The target was a DUF4911 domain-containing protein from Desulfocapsaceae.

Target sequence: MAVLKTQYLRISKDKFHYLKFILEGYDNLAILSSFDNNGVVVLRYPDGLSRELFELLESIAVDIGPGF

Starting minibinder: SPELPEEFREVVKTMLEIVKEDRSEEGLGEVRFIIAAQSKAAEENPEAREKYEELLEVVRANRGNPDKIIEALEKALQ

Computed backbone of the complex, before any changes:
Amino acid sequence: MAVLKTQYLRISKDKFHYLKFILEGYDNLAILSSFDNNGVVVLRYPDGLSRELFELLESIAVDIGPGF
Amino acid sequence: SPELPEEFREVVKTMLEIVKEDRSEEGLGEVRFIIAAQSKAAEENPEAREKYEELLEVVRANRGNPDKIIEALEKALQ
Repeated sequence: MAVLKTQYLRISKDKFHYLKFILEGYDNLAILSSFDNNGVVVLRYPDGLSRELFELLESIAVDIGPGF
Repeated sequence: SPELPEEFREVVKTMLEIVKEDRSEEGLGEVRFIIAAQSKAAEENPEAREKYEELLEVVRANRGNPDKIIEALEKALQ
């Protein structure tokens, strides 16, 4: 039985749909939802896929990460 | 050139809190995400960008070793 994990992540406010599109292209590696109006999102994903998810997130951090 | 030690230090403190609370792939991965994003965001501040890039290199080289990553983050606060 797969264990689902929850990850909160802050991204640029205007990148929600971009991240959703990317995740959908990776066979819905994680399910994305909005947490607040400050760019915090919620990722839900199978425990066994943590390495794959975070490697993907790191690879696109320059595109979706919050600016100062 | 503007000094950003306060902002850099606050980001490092946040990352320390993350890894100290979660030493798993998730905590270490979140830290790599933050550093990579901040390196880009510091594009107009070469000193800060260099600090983030140096930190990212160390964290990537020690992927999966939370003690080494904590050590690197603590050193960055000195």

All structures and binding effects here are model predictions, and experiments might show something different.

## Candidate 1: K40->E

Binder K40, in helix 2, rested against target V62, and K40->E reversed its charge. Predicted affinity was far lower than for the starting design, which remained the current lead. The model could not place the mutant reliably. An added negative charge may be unwelcome beside a target helix that already carries the acidic E58.

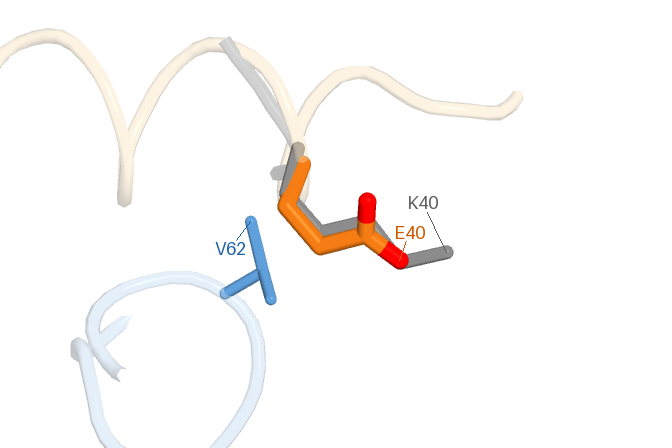
K40->E beside target V62, with the old side chain gray, the new one orange and target residues blue. Dashes in these pictures mark polar contacts in a single prediction; some don't hold up in repeat predictions, and the text doesn't count them.

## Candidate 2: R32->E

R32->E replaced a helix 2 arginine that lay against target E58 and formed a salt bridge with it. By the model, this candidate was much less likely to bind. No dependable complex emerged, plausibly because an attraction had become a repulsion between two carboxylates.

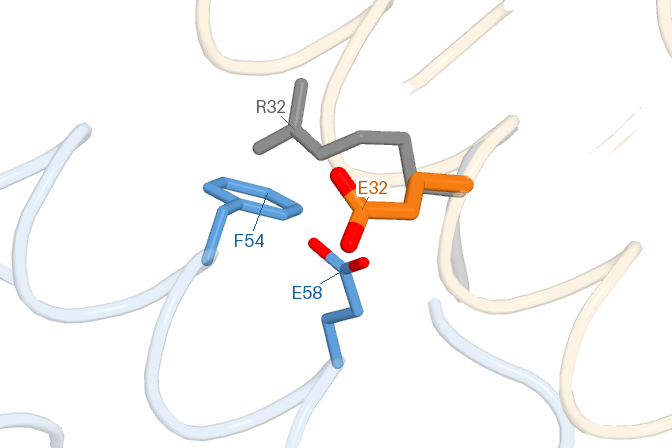
R32->E overlaid on the lead's pose, near target F54 and E58.

## Candidate 3: R32->Y and F33->H

R32->Y changed the same partner of target E58, while F33->H changed a ring nestled among target L9, L57, A61 and I64. Predicted affinity fell steeply, and the binding geometry was uncertain. Losing the salt bridge or putting polar histidine in a hydrophobic patch could each have been responsible.

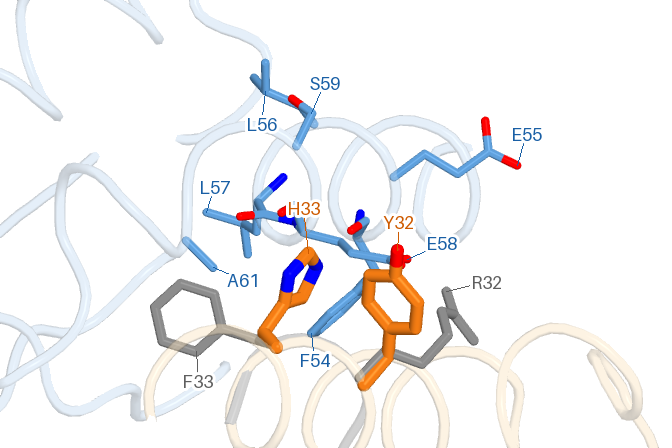
R32->Y and F33->H on the lead's pose, with target L57, E58 and A61.

## Candidate 4: E26->R

Binder E26, early in helix 2, made a salt bridge with target K5, hydrogen-bonded to target Y45 and S50, and touched target S50 and F54. With E26->R, predicted affinity was much lower. The model found no convincing arrangement. Arginine probably repelled the lysine and could not replace a carboxylate as a hydrogen-bond acceptor.

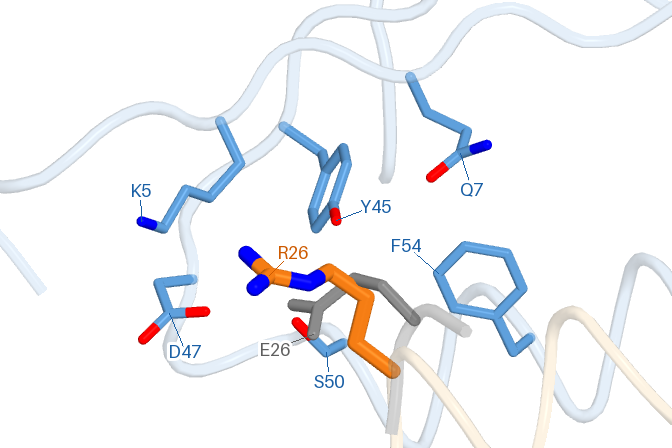
E26->R among target K5, Y45, S50 and F54.

## Candidate 5: R32->A

R32->A cut the side chain that paired with target E58 down to a methyl group. The model rated this candidate less likely to bind. Binder A32 still touched target E58, but without the salt bridge, and binder E26 lost its hydrogen bond to target S50. New contacts, including a salt bridge from binder E25 to target K5, evidently did not compensate. Removing the charge cost less than reversing it, consistent with an electrostatic role.

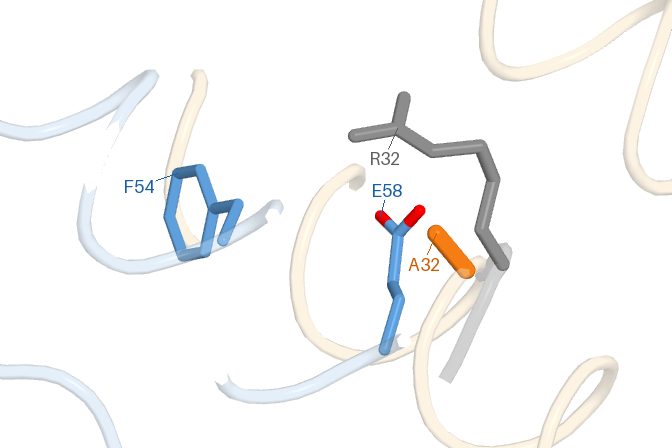
R32->A beside target F54 and E58.

## Candidate 6: G29->Q and A41->S

In helix 2, G29->Q added a side chain where glycine had only grazed target F54, and A41->S added a hydroxyl where alanine met target F68. Predicted affinity was lower. Binder Q29 reached target Q7 and F54, but S41 held no lasting contact, and binder E26 lost its contact with target F54 and its hydrogen bond to target S50. Glutamine may have crowded that site, or serine may have suited the aromatic partner poorly.

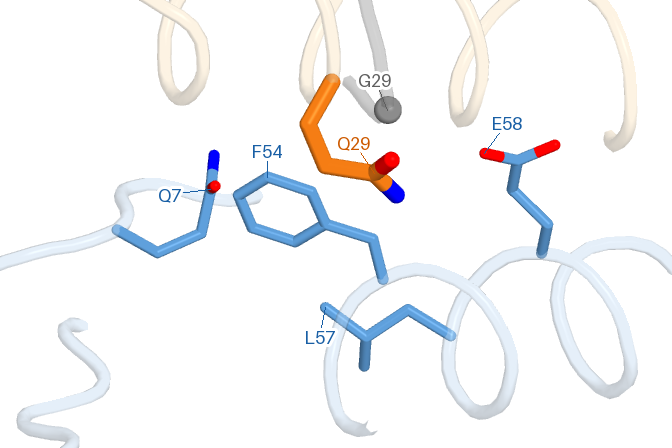
G29->Q with target Q7, F54, L57 and E58.

## Candidate 7: E25->D

Binder E25 leaned on target S50 and R51 from helix 2. E25->D kept its charge but shortened it by one methylene. The result was far less likely to bind, by the model, and had no well-defined placement. Glutamate's reach may matter here, although there were no reliable contacts to confirm this.

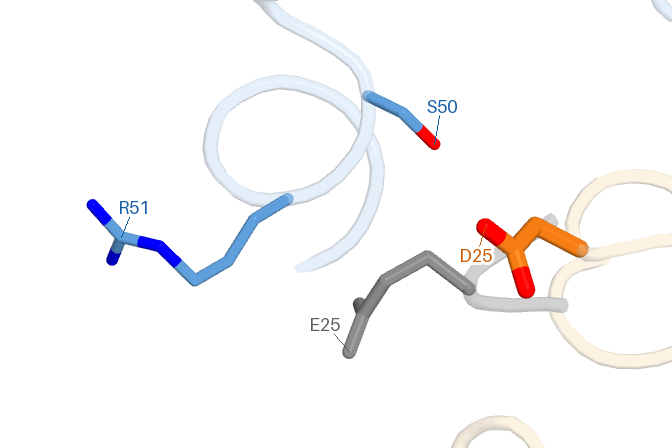
E25->D next to target S50 and R51.

## Candidate 8: F33->W and Q38->E

F33->W enlarged the ring facing target L9, L57, A61 and I64, and Q38->E charged a helix 2 residue lying against target F68. Together they gave much lower predicted affinity. The model settled on no trustworthy complex. Tryptophan may have been too bulky, or a carboxylate too costly to strip of water beside a phenyl ring.

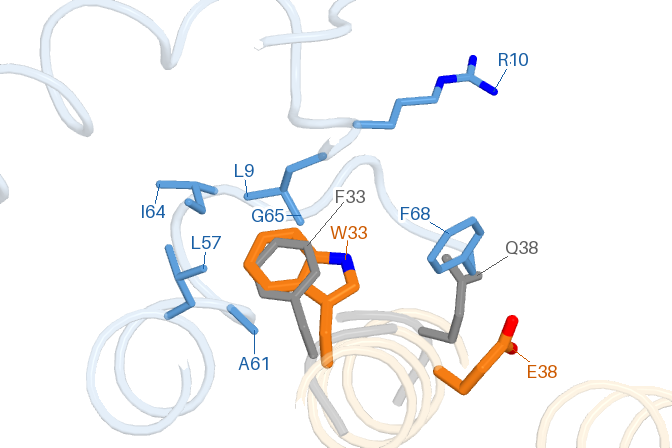
F33->W and Q38->E with target L9, L57, A61, I64 and F68.

## Candidate 9: Q38->Y and R60->Q

Q38->Y altered the same neighbour of target F68, while R60->Q replaced a helix 3 arginine that made another salt bridge to target E58. Binding became far less likely, by the model, and the docking was unresolved. The lost charge pair is a plausible cause, but its effect cannot be separated from the tyrosine's.

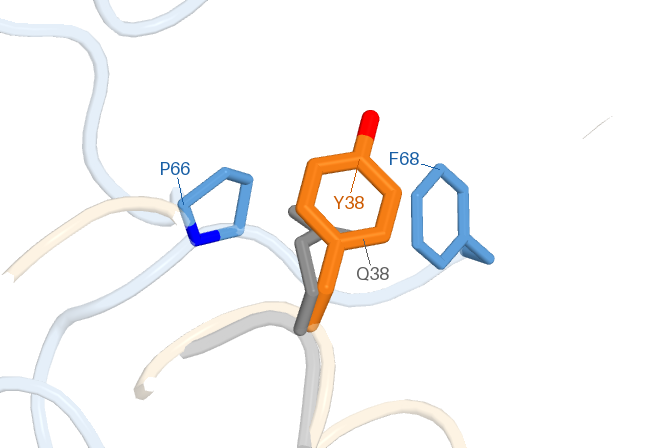
Q38->Y superimposed on the lead's pose, near target P66 and F68.

## Candidate 10: E30->D and K40->H

E30->D shortened a helix 2 residue hydrogen-bonded to target Q7, and K40->H replaced the lysine on target V62. Predicted affinity dropped far below the current lead's. With no reliable structure, the cause was unclear: aspartate may have fallen short of its partner, or histidine may have lacked lysine's reach and charge.

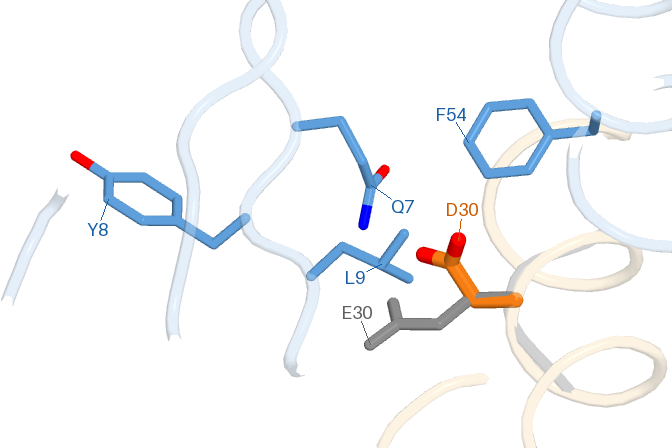
E30->D on the lead's pose, with target Q7, Y8, L9 and F54.

## Candidate 11: E25->R and E26->R

E25->R and E26->R reversed two adjacent charges, the first beside target S50 and R51, the second engaging target K5, Y45, S50 and F54. The model judged the pair much less likely to bind and could not position the binder with confidence. Two arginines facing the target's K5 and R51 would be expected to meet repulsion.

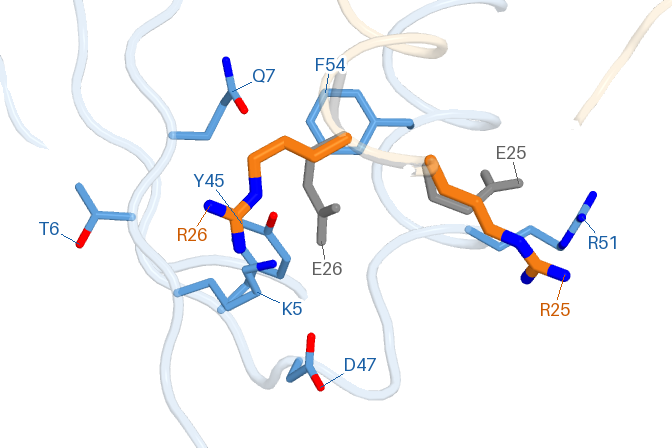
E25->R and E26->R overlaid on the lead's pose, near target K5, Y45 and R51.

## Candidate 12: K40->R and R60->V

K40->R preserved the positive charge next to target V62, whereas R60->V removed one paired with target E58. Predicted affinity was far lower, with no clear binding mode. Valine cannot form a salt bridge, which may explain the loss, though the conservative lysine substitution could also have contributed.

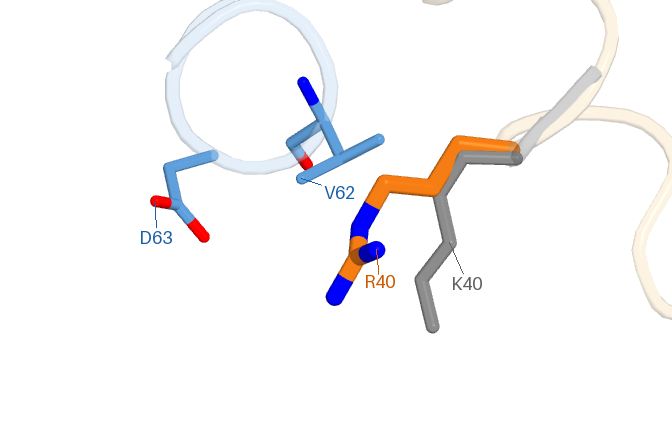
K40->R on the lead's pose, beside target V62 and D63.

## Candidate 13: E26->Y

E26->Y put an aromatic ring in place of the carboxylate that linked target K5, Y45 and S50. This left the design much less likely to bind, by the model, and its placement was doubtful. Since both arginine and neutral tyrosine fared badly, the site appeared to favor an acid, a smaller side chain, or both.

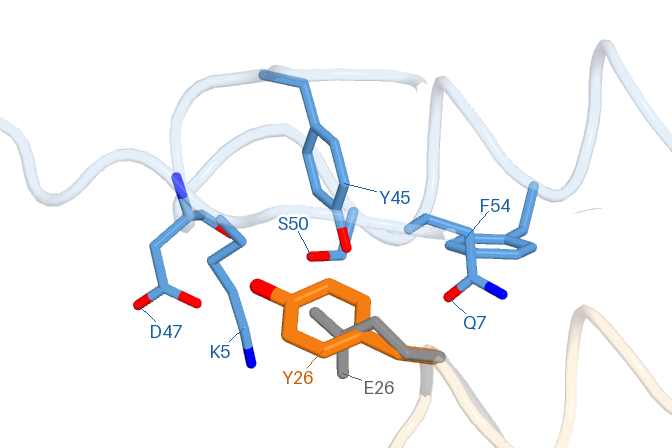
E26->Y superimposed on the lead's pose, among target K5, Y45, S50 and F54.

## Candidate 14: L56->Y and R60->L

In helix 3, L56->Y changed a residue that only brushed target E58, and R60->L changed one salt-bridged to it. Predicted affinity declined sharply. Binder Y56 hydrogen-bonded to target E58, but L60 hardly reached it, and binder E26 lost contacts with target S50 and F54. A neutral hydrogen bond was apparently a poor substitute for the charge pair.

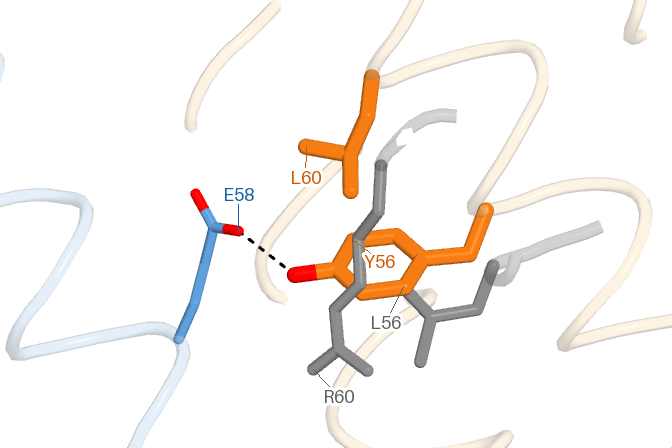
L56->Y and R60->L around target E58.

## Candidate 15: F33->Y and I69->V

F33->Y added a hydroxyl to the ring lying on target L9, L57, A61 and I64. I69->V trimmed a helix 4 residue with no persistent target contact. Predicted affinity was higher, and this candidate became the current lead, carrying both mutations forward.

Binder Y33 kept those hydrophobic contacts and added a hydrogen bond to the backbone of target R10, while binder A37 lost touch with target G65. Binder V69 still made no steady contact. The new bond is the likeliest explanation, since it added a polar anchor while preserving the ring's packing, but neither mutation was tested alone.

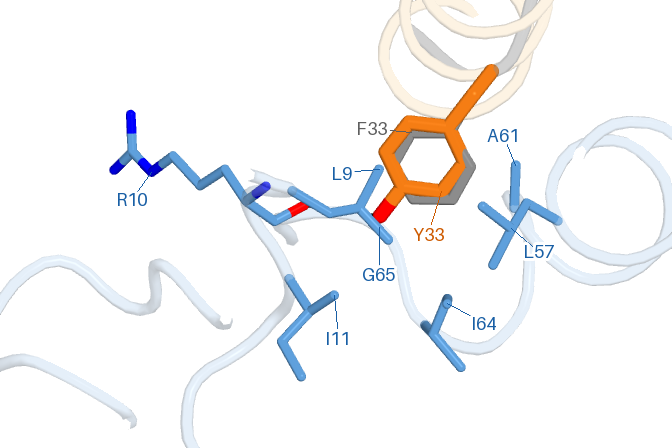
F33->Y with target L9, R10, L57, A61 and I64.

## Candidate 16: K40->E and R63->E

On the new lead, K40->E changed the lysine against target V62, and R63->E changed a loop arginine salt-bridged to target E58. By the model, the candidate was far less likely to bind. Binder E40 still touched target V62, while binder E63 paired with target R51 but sat close to target E55. The new salt bridge probably could not offset turning two positive charges negative along an acidic target helix.

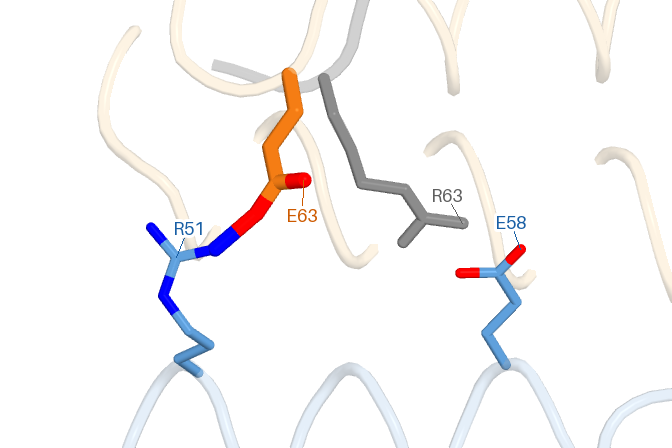
R63->E near target R51 and E58.

## Candidate 17: Y33->V

Binder Y33 covered the target's hydrophobic patch and bonded to the backbone of target R10. Y33->V lowered predicted affinity greatly, leaving no credible complex. Valine is hydrophobic too, but it lacks the hydroxyl and was probably too short to span the patch.

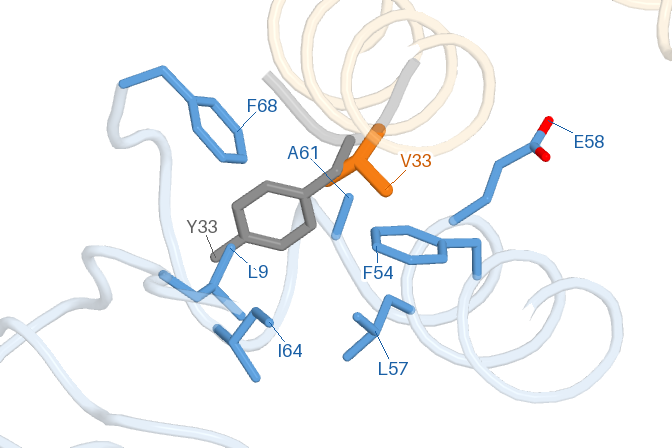
Y33->V facing target L9, L57, A61 and I64.

## Candidate 18: E26->D

In the current lead, binder E26 engaged target K5, Y45, S50 and F54, but also lay near the like-charged target D47. E26->D shortened it. The model found this candidate more likely to bind, and it became the current lead.

Binder D26 kept the salt bridge and both hydrogen bonds, nestled against target K5 and F54, and no longer came close to target D47. The shorter acid may have eased repulsion while retaining its partners. Elsewhere, binder A37 regained target G65, binder E30 lost its hydrogen bond to target Q7, and binder A41 parted from target F68.

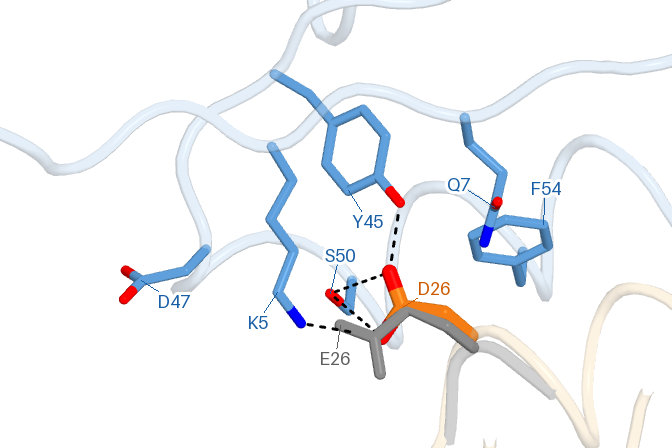
E26->D among target K5, Y45, D47, S50 and F54.

## The final design

The best design overall combined E26->D, F33->Y and I69->V. Its predicted affinity was far higher than the starting design's, and its interface was modelled with confidence.

Final sequence: SPELPEEFREVVKTMLEIVKEDRSEDGLGEVRYIIAAQSKAAEENPEAREKYEELLEVVRANRGNPDKVIEALEKALQ

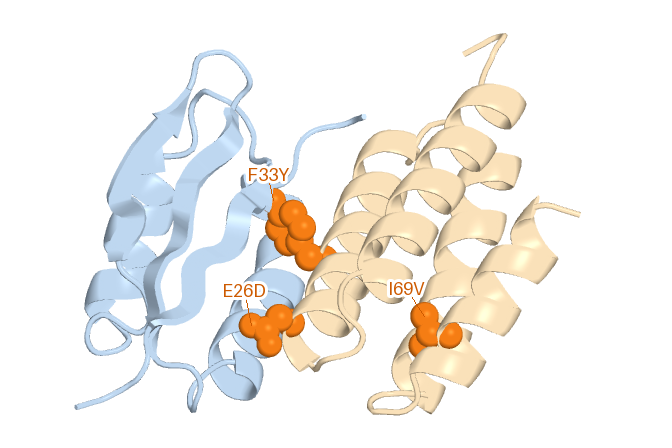
The final complex, with the target pale blue, the binder pale orange and side chains that differ from the start as orange spheres.

## What the predictions favor

Binder helix 2 carried most of the interface. The predictions favored tyrosine at position 33, covering target L9, L57, A61 and I64 and bonding to the backbone of target R10. At binder position 26 they favored an acid, preferably aspartate, for target K5, Y45 and S50. Next door, position 25 preferred the longer glutamate, which ended up paired with target R51.

Along the target's acidic helix, the model favored binder R32 and R60 facing target E58, and binder K40 against target V62. Binder Q38 kept its contact with target F68, though it, like R60, was only changed alongside other mutations.

The predictions argued against acids at binder positions 32 and 40, arginine or tyrosine at 26, aspartate at 25, valine at 33, and giving up the salt bridges to target E58. Histidine and tryptophan at 33 also looked unpromising, on the weaker evidence of double mutants.